Changing an antibody Fv against a DUF3168 domain-containing protein

The target is a DUF3168 domain-containing protein: MVDPNVLADLLLAKLRSLPDIGARVYDGLVPERVPEAGGYIRPYIAFHAGLAADLPGERDLTGLVDVTVADWSPQTTVVGPDARICRIAAQQVTAALTNLPIGGGWLMPDPDAFRVTRPLPDTQATPARAYLPLQWRLITN

The starting Fv, numbered sequentially along its heavy (H:) and light (L:) chains: VH: EVQLVESGGGLVQPGKSLKLSCEASGFTFSKYLMHWVRQAPGRGLESVAYIRWDGSESKYADAVKGRFTVSRDNAKNLLFLQMNILKSEDTAMYYCARLELSSSYWGQGTMVTVSS VL: DIQMTQSPSSLPASLGDRVTINCQASQDISKYLNWYQQKPGKAPKLLIYYASVLADGVPSRFSGSGSGRDSSFTISSLESEDIGSYYCQQDLDDFITFGPGTKLEIK

Predicted structure:
């Protein structure tokens, strides 16, 4: 069983290996001012590792061992200066993370999460930007 | 729909002043950096100035530093270019523009002619 | 300021020709380079952004490439509606700058 903090570090390292957007991957806390070019923000990822959710274990036939299955569901929110760039960046992240081997399992888009299919404007942010949250699930045997 | 409409151009004598305006609509003006770009007749595009969304920072082409001032009124969705000590070299079509990574929005331009 | 240069300044070409325009920046601008087309009497139109990405509605005969200081723009097979002036433009910096332009004409 892999420590959730180790899983987060591995996923951050993968995201940070991506061309261009990998230079701007933030673990939880996005700076008040993000990098800019040409009067618009550069694309970035807000990463939320979350806590591993323990699933109730089954006891073995003896009842002496509690078998716990850990479950991990991180979020990568992709942010772009507009909806088009945000969508393109989100496709890059999706291609990189779908079926990614990590921590003895692999990542898949979370089938149980409500899927946001198009970028949304960030009404609280200046300069203007759009975001698309992507939810993931670690699949283990 | 994004719209930018310039006004205030005209014929002026060298050494005089002129103030251009650009009215913005169809977007939240206060969230965007804005540009002034000019084009002399038969010549290429030249960036004149920019101003950040909150007015906190502006920069100018060397040819207009000290003579031109860009400003904005976010409450009225207006961008301005105050042009002082005009020279014949300043004769051009002046465009208001919102320039982004994947898109660009331009007004129709307003013509400024500096001639004695 | 980031200075931009373009070559050639004027380009006579025949319909169906492959046309290439080159652009250089005074410093590394990564892929923050755009290509504009301008028809007489009209505002510029964005064709290519981020060095190589086609803007919406732009025909696939247009392409761009490059990174760093050197970029190029290509029309694979020139059509009559492609006549006009072409400008490269950097947007790495808040103060954007344009190349001097290339006038594309039918010979």
């Amino acid at each position: 069983m892999v420590d959730p903090n180790v899983l987060a570090d591995l996923l951050l390292a993968k995201l940070r290996s991506l061309p261009d957007i990998g230079a701007r991957v933030y673990d939880g806390l996005v700076p008040e001012r993000v990098p800019e070019a040409g009067g618009y923000i550069r694309p970035y990822i807000a990463f939320h590792a979350g806590l591993a959710a323990d699933l109730p274990g089954e006891r073995d036939l003896t009842g002496l061992v509690d078998v716990t299955v850990a479950d991990w569901s991180p979020q990568t929110t992709v942010v772009g200066p507009d909806a088009r760039i945000c969508r393109i960046a989100a496709q890059q992240v999706t291609a990189a993370l779908t079926n990614l081997p990590i921590g003895g399992g692999w990542l898949m888009p979370d089938p149980d999460a409500f899927r946001v299919t198009r970028p949304l404007p960030d009404t609280q942010a200046t300069p203007a930007r759009a975001y698309l949250p992507l939810q993931w699930r670690l699949i283990t045997n | 729909e994004v719209q930018l409409v310039e006004s205030g151009g005209g014929l002026v004598q060298p050494g005089k002043s002129l103030k251009l305006s650009c009215e913005a609509s169809g977007f939240t003006f206060s969230k965007y950096l804005m540009h002034w770009v000019r084009q002399a007749p038969g010549r290429g595009l030249e960036s004149v100035a920019y101003i950040r969304w909150d007015g906190s920072e502006s920069k100018y082409a060397d040819a207009v530093k000290g003579r031109f001032t860009v400003s904005r009124d976010n409450a009225k969705n207006l961008l301005f270019l105050q042009m002082n000590i005009l020279k014949s070299e300043d004769t051009a079509m002046y465009y208001c523009a919102r320039l982004e990574l994947s898109s660009s929005y331009w007004g129709q331009g307003t013509m400024v002619t500096v001639s004695s | 300021d980031i200075q931009m240069t373009q070559s050639p300044s004027s380009l006579p070409a025949s319909l169906g020709d492959r046309v290439t325009i080159n652009c250089q920046a005074s410093q590394d601008i990564s892929k923050y380079l755009n290509w504009y087309q301008q028809k007489p009497g009209k505002a510029p139109k964005l064709l290519i952004y981020y060095a190589s990405v086609l803007a919406d509605g732009v025909p696939s005969r247009f392409s761009g490439s490059g990174s760093g200081r050197d970029s190029s723009f290509t029309i694979s097979s020139l059509e009559s509606e492609d006549i006009g002036s072409y400008y490269c433009q950097q947007d790495l910096d808040d103060f954007i700058t344009f190349g001097p332009g290339t006038k594309l004409e039918i010979k």

Every effect on binding described here is a prediction drawn from computed structures, and neither structures nor outcomes are measured.

What does K to R at position H:31 do? Predicted affinity is higher, and this design becomes the template, the best so far on which further changes are made. The lysine hydrogen-bonds to the backbone of target D122, T123 and A125 and meets A128, whereas the arginine holds no steady contact. H:L33 gains contact with target G38, but L:D91 lets go of target Y40. These contacts do not explain the gain.

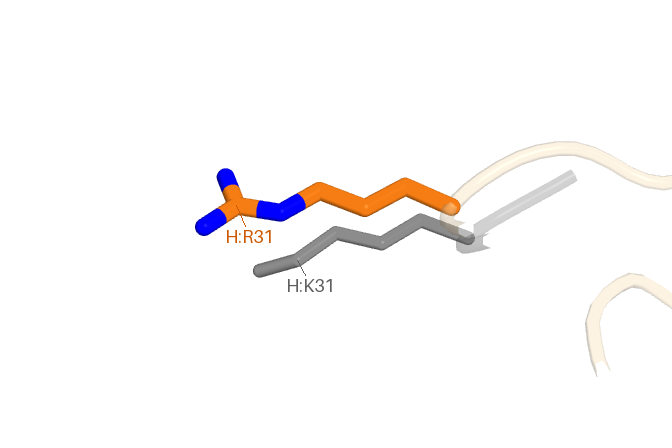
K to R at position H:31, with the old binder laid onto the new pose, the old side chain gray and the new orange; target residues, otherwise blue, are too distant to be drawn. Throughout, dashed lines are the polar contacts of just the one model drawn; the text follows the consensus of the predictions, so the two can differ.

How does V to Y at position L:53 fare? Predicted affinity is lower, so the template stays. In CDR-L2, the valine rests against R84 on a target helix, and the tyrosine reaches I88 as well. Nearby, L:Y49 loses its hydrogen bond to target D82, suggesting that fitting the ring here disturbs its neighbours.

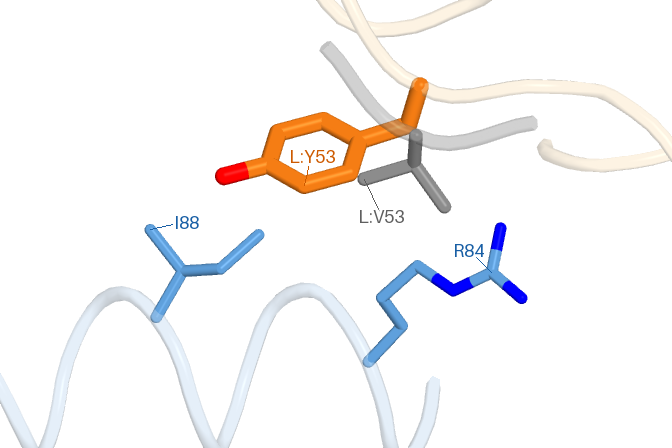
V to Y at position L:53, with target R84 and I88.

What follows from L to Y at position L:92? The design has higher predicted affinity and becomes the template. This CDR-L3 residue keeps its backbone hydrogen bond to target R42 and now also lies against that residue. Aromatic rings pair well with arginine's flat, charged group, which may account for the gain.

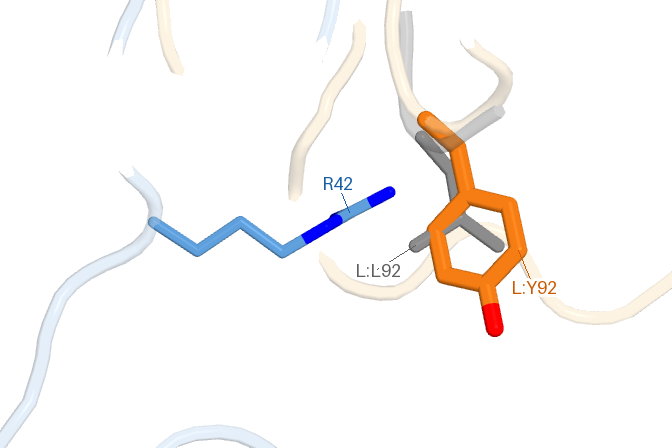
L to Y at position L:92, with target R42.

What if L to A at position H:101 accompanies V to Y at position L:53? Predicted affinity is about the same, and neither is kept. In CDR-H3, alanine retains leucine's contacts with target Y40, P81 and I85, but loses D82 and a backbone hydrogen bond to Y40. H:S102 gains hydrogen bonds to target D82, perhaps compensating, while L:53 trades target R84 for I88.

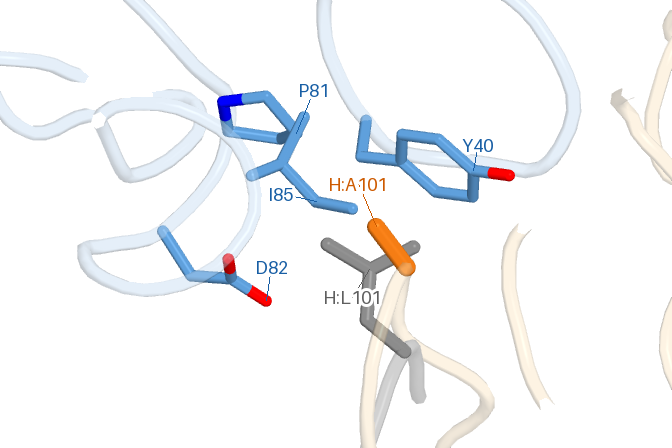
L to A at position H:101, with target Y40, P81, D82 and I85.

How do R to K at position H:52 and L to H at position L:54 act together? They leave predicted affinity essentially level, and the template stands. Lysine gives up arginine's salt bridge to target E36 but also escapes the like charge of R33, so the effects may cancel. L:54 still bonds to target R84 through its backbone, which histidine supplies just as leucine does.

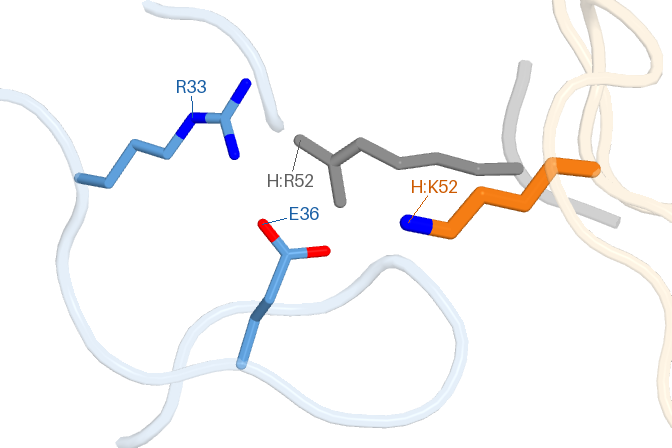
R to K at position H:52, with target R33 and E36.

What comes of L to A at position H:101 with S to A at position H:104? Predicted affinity hardly moves, so both are set aside. H:104 has no lasting target contact either way. H:A101 keeps target Y40 and P81 but loses D82 and I85. H:S102 again bonds to target D82, while L:Y49 switches its hydrogen bond from D82 to R84. Leucine's bulk appears dispensable when the neighbours adjust.

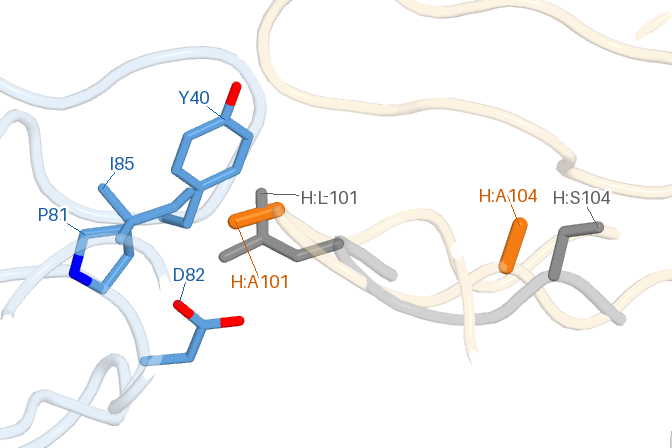
L to A at position H:101 and S to A at position H:104, with target Y40, P81, D82 and I85.

What does V to Y at position L:53 do alone, now that the template carries L:Y92? Predicted affinity is much lower, and the change is dropped. The ring again adds target I88 to valine's R84 contact. L:Y49 loses its bond to target D82, and L:Y50 loses target I88. Crowding along the helix is plausible, since the preceding trial shows that the D82 bond itself is replaceable.

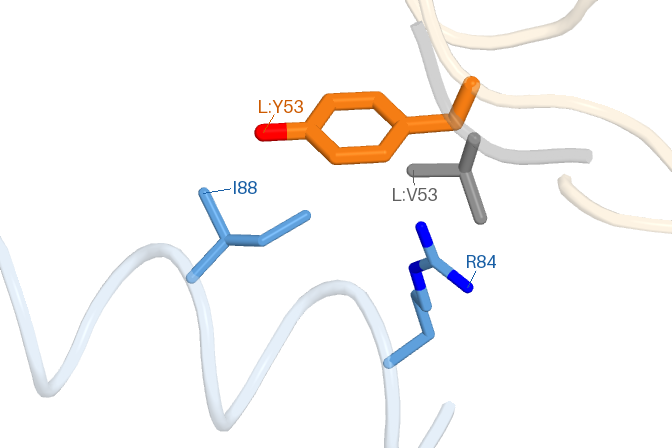
V to Y at position L:53, beside target R84 and I88.

What happens with L to N at position H:33, E to K at position H:100, L to Q at position H:101 and L to F at position L:54? The result is far lower predicted affinity, and the template is retained. H:33 shifts from target G38 to G39, and H:100 moves closer against target Y40. H:Q101 loses target D82 and the backbone bond to Y40, while L:F54 loses the backbone bond to target R84. Burying polar amides in place of leucines may be costly, but no single change is isolated.

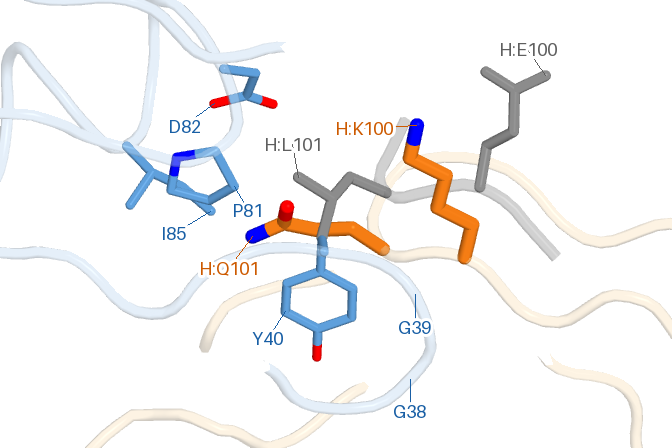
L to Q at position H:101 and E to K at position H:100, with target residues including Y40, P81, D82 and I85.

How does the template respond to S to R at position H:30 with E to H at position H:100? Predicted affinity is higher, and both carry forward. Neither residue at H:30 steadily meets the target. Histidine settles against target Y40, which glutamate only grazes. H:R31 gains a hydrogen bond to the target's T123 backbone, and L:D91 one to Y40. A ring may suit this spot better than an acid near target D82, though the credit belongs to the pair.

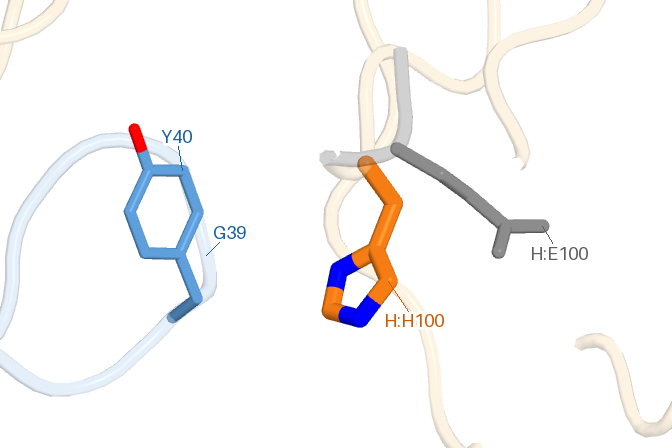
E to H at position H:100, with target G39 and Y40.

What about Y to P at position L:49 with A to D at position L:55? Predicted affinity comes out much lower, so neither stays. The framework tyrosine hydrogen-bonds to target D82 and lies against D82 and I85, all of which proline loses. L:55 goes from brushing target R84 to forming a salt bridge with it. That apparently cannot offset the missing ring, or any backbone strain from proline.

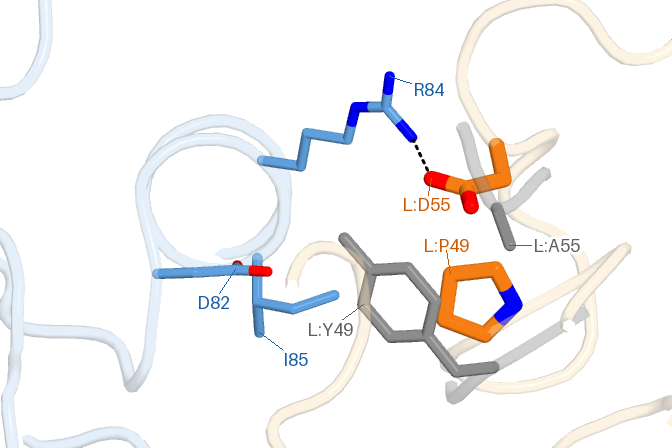
Y to P at position L:49 and A to D at position L:55, with target D82, R84 and I85.

What results from S to F at position L:30, Y to S at position L:32, D to G at position L:91 and Y to H at position L:92? Together they lower predicted affinity and are discarded. L:F30 adds target P19 to its D20 contact, but L:S32 loses target D20 and P43, L:G91 loses target Y40, and L:H92 keeps only its backbone bond to target R42. The lost hydrogen bonds and packing probably outweigh the addition.

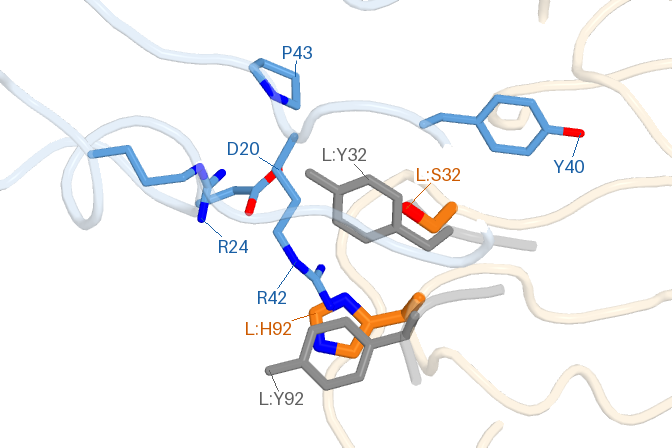
Y to S at position L:32 and Y to H at position L:92, with target D20, R24, Y40, R42 and P43.

How do L to G at position H:33, L to A at position H:101, V to Y at position L:53 and F to L at position L:95 combine? They give higher predicted affinity and form the new template. H:G33 largely withdraws from target G38 and G39, H:A101 keeps target Y40, P81 and D82, and L:95 still makes no steady contact. H:R31 exchanges its bond to the target's T123 backbone for bonds to D122 and A128. L:Y53 leaves target R84 for I88, as in its earlier pairing with H:A101. Smaller side chains may let the Fv settle so that the ring fits, but their contributions cannot be separated.

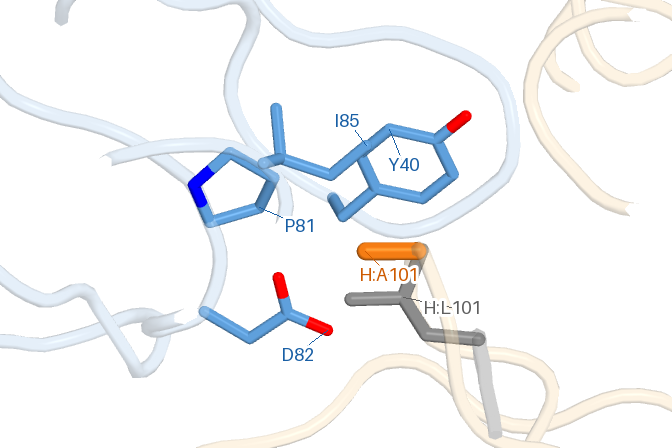
L to A at position H:101, among target Y40, P81, D82 and I85.

What is the effect of D to Y at position L:56? Predicted affinity is roughly unchanged, and aspartate stays. Its salt bridge to target R84 disappears, and tyrosine makes no lasting contact instead. The bridge may contribute little, as is common where water competes for the charges.

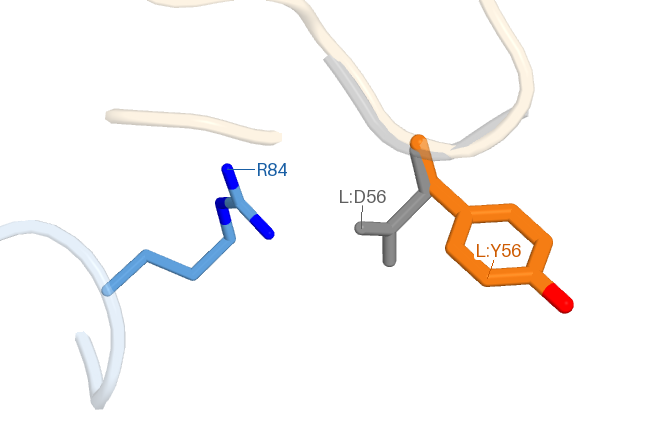
D to Y at position L:56, with target R84.

Where do R to P at position H:30, R to K at position H:52, S to V at position H:102 and Y to R at position L:53 lead? To lower predicted affinity, so none is adopted. H:30 still skims target T126, and L:53 still meets target I88. Valine adds packing but lacks the hydroxyl that bonds to target D82. Salt bridges from H:52 to target E36 and H:E57 to target R33 vanish, although H:D54 picks up R33. Since H:K52 is tolerated in an earlier trial, the hydroxyl is a reasonable but unproven suspect.

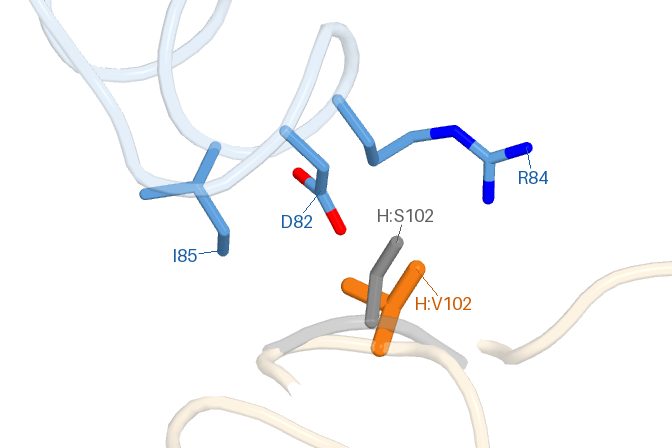
S to V at position H:102, with target D82, R84 and I85.

What do R to E at position H:52 and E to T at position H:57 bring? Predicted affinity stays about level, and the template holds. Reversing the charge moves the H:52 salt bridge from target E36 to R33 and the repulsion from R33 to E36. H:57 loses its bridge to target R33 as H:D54 gains one. This mixed patch seems to accept either charge.

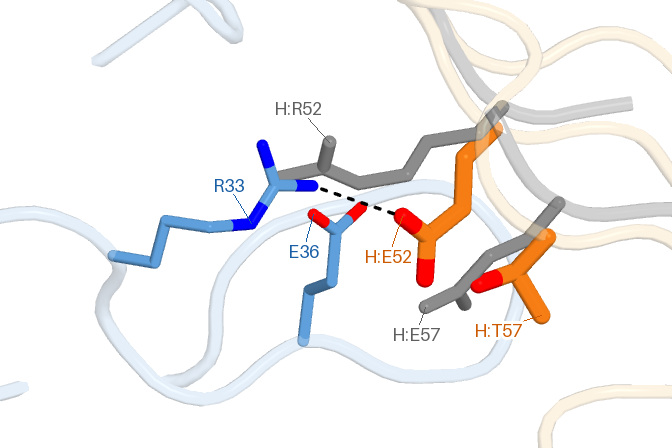
R to E at position H:52 and E to T at position H:57, with target R33 and E36.

The best design comes from the twelfth trial and has far higher predicted affinity than the start. It carries H:R30, H:R31, H:G33, H:H100, H:A101, L:Y53, L:Y92 and L:L95: VH: EVQLVESGGGLVQPGKSLKLSCEASGFTFRRYGMHWVRQAPGRGLESVAYIRWDGSESKYADAVKGRFTVSRDNAKNLLFLQMNILKSEDTAMYYCARLHASSSYWGQGTMVTVSS VL: DIQMTQSPSSLPASLGDRVTINCQASQDISKYLNWYQQKPGKAPKLLIYYASYLADGVPSRFSGSGSGRDSSFTISSLESEDIGSYYCQQDYDDLITFGPGTKLEIK

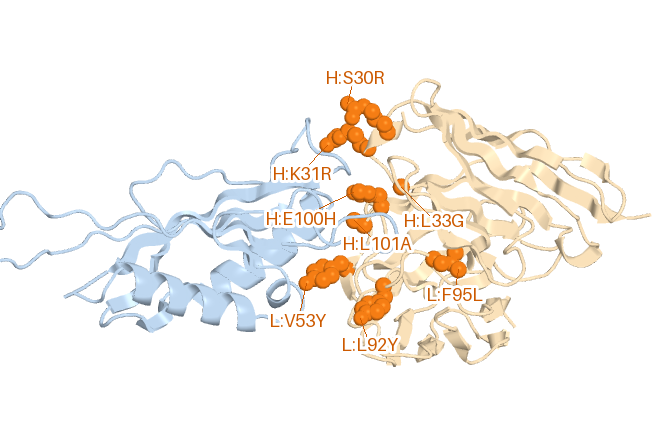
The final complex, with the target pale blue, the binder pale orange and side chains that differ from the start as orange spheres.

Around target Y40, P81 and D82, the predictions favor a CDR-H3 with a ring at H:100, a nonpolar residue as small as alanine at H:101 and a hydroxyl at H:102, supported by L:D91. They favor arginine at H:31 along the target's D122 to A128 loop, and tyrosines at L:32 by target D20, L:92 by target R42 and L:49 on the helix bearing R84, I85 and I88. Only the preferences at H:31 and L:92 rest on gains from single changes.

The charge at H:52 and the salt bridge at L:56 appear negotiable. The predictions disfavor designs that strip the light chain's contacting tyrosines, place polar amides at H:33 and H:101, or add tyrosine at L:53 alone. That ring is tolerated only in designs with H:A101, where it meets target I88 and stays off R84.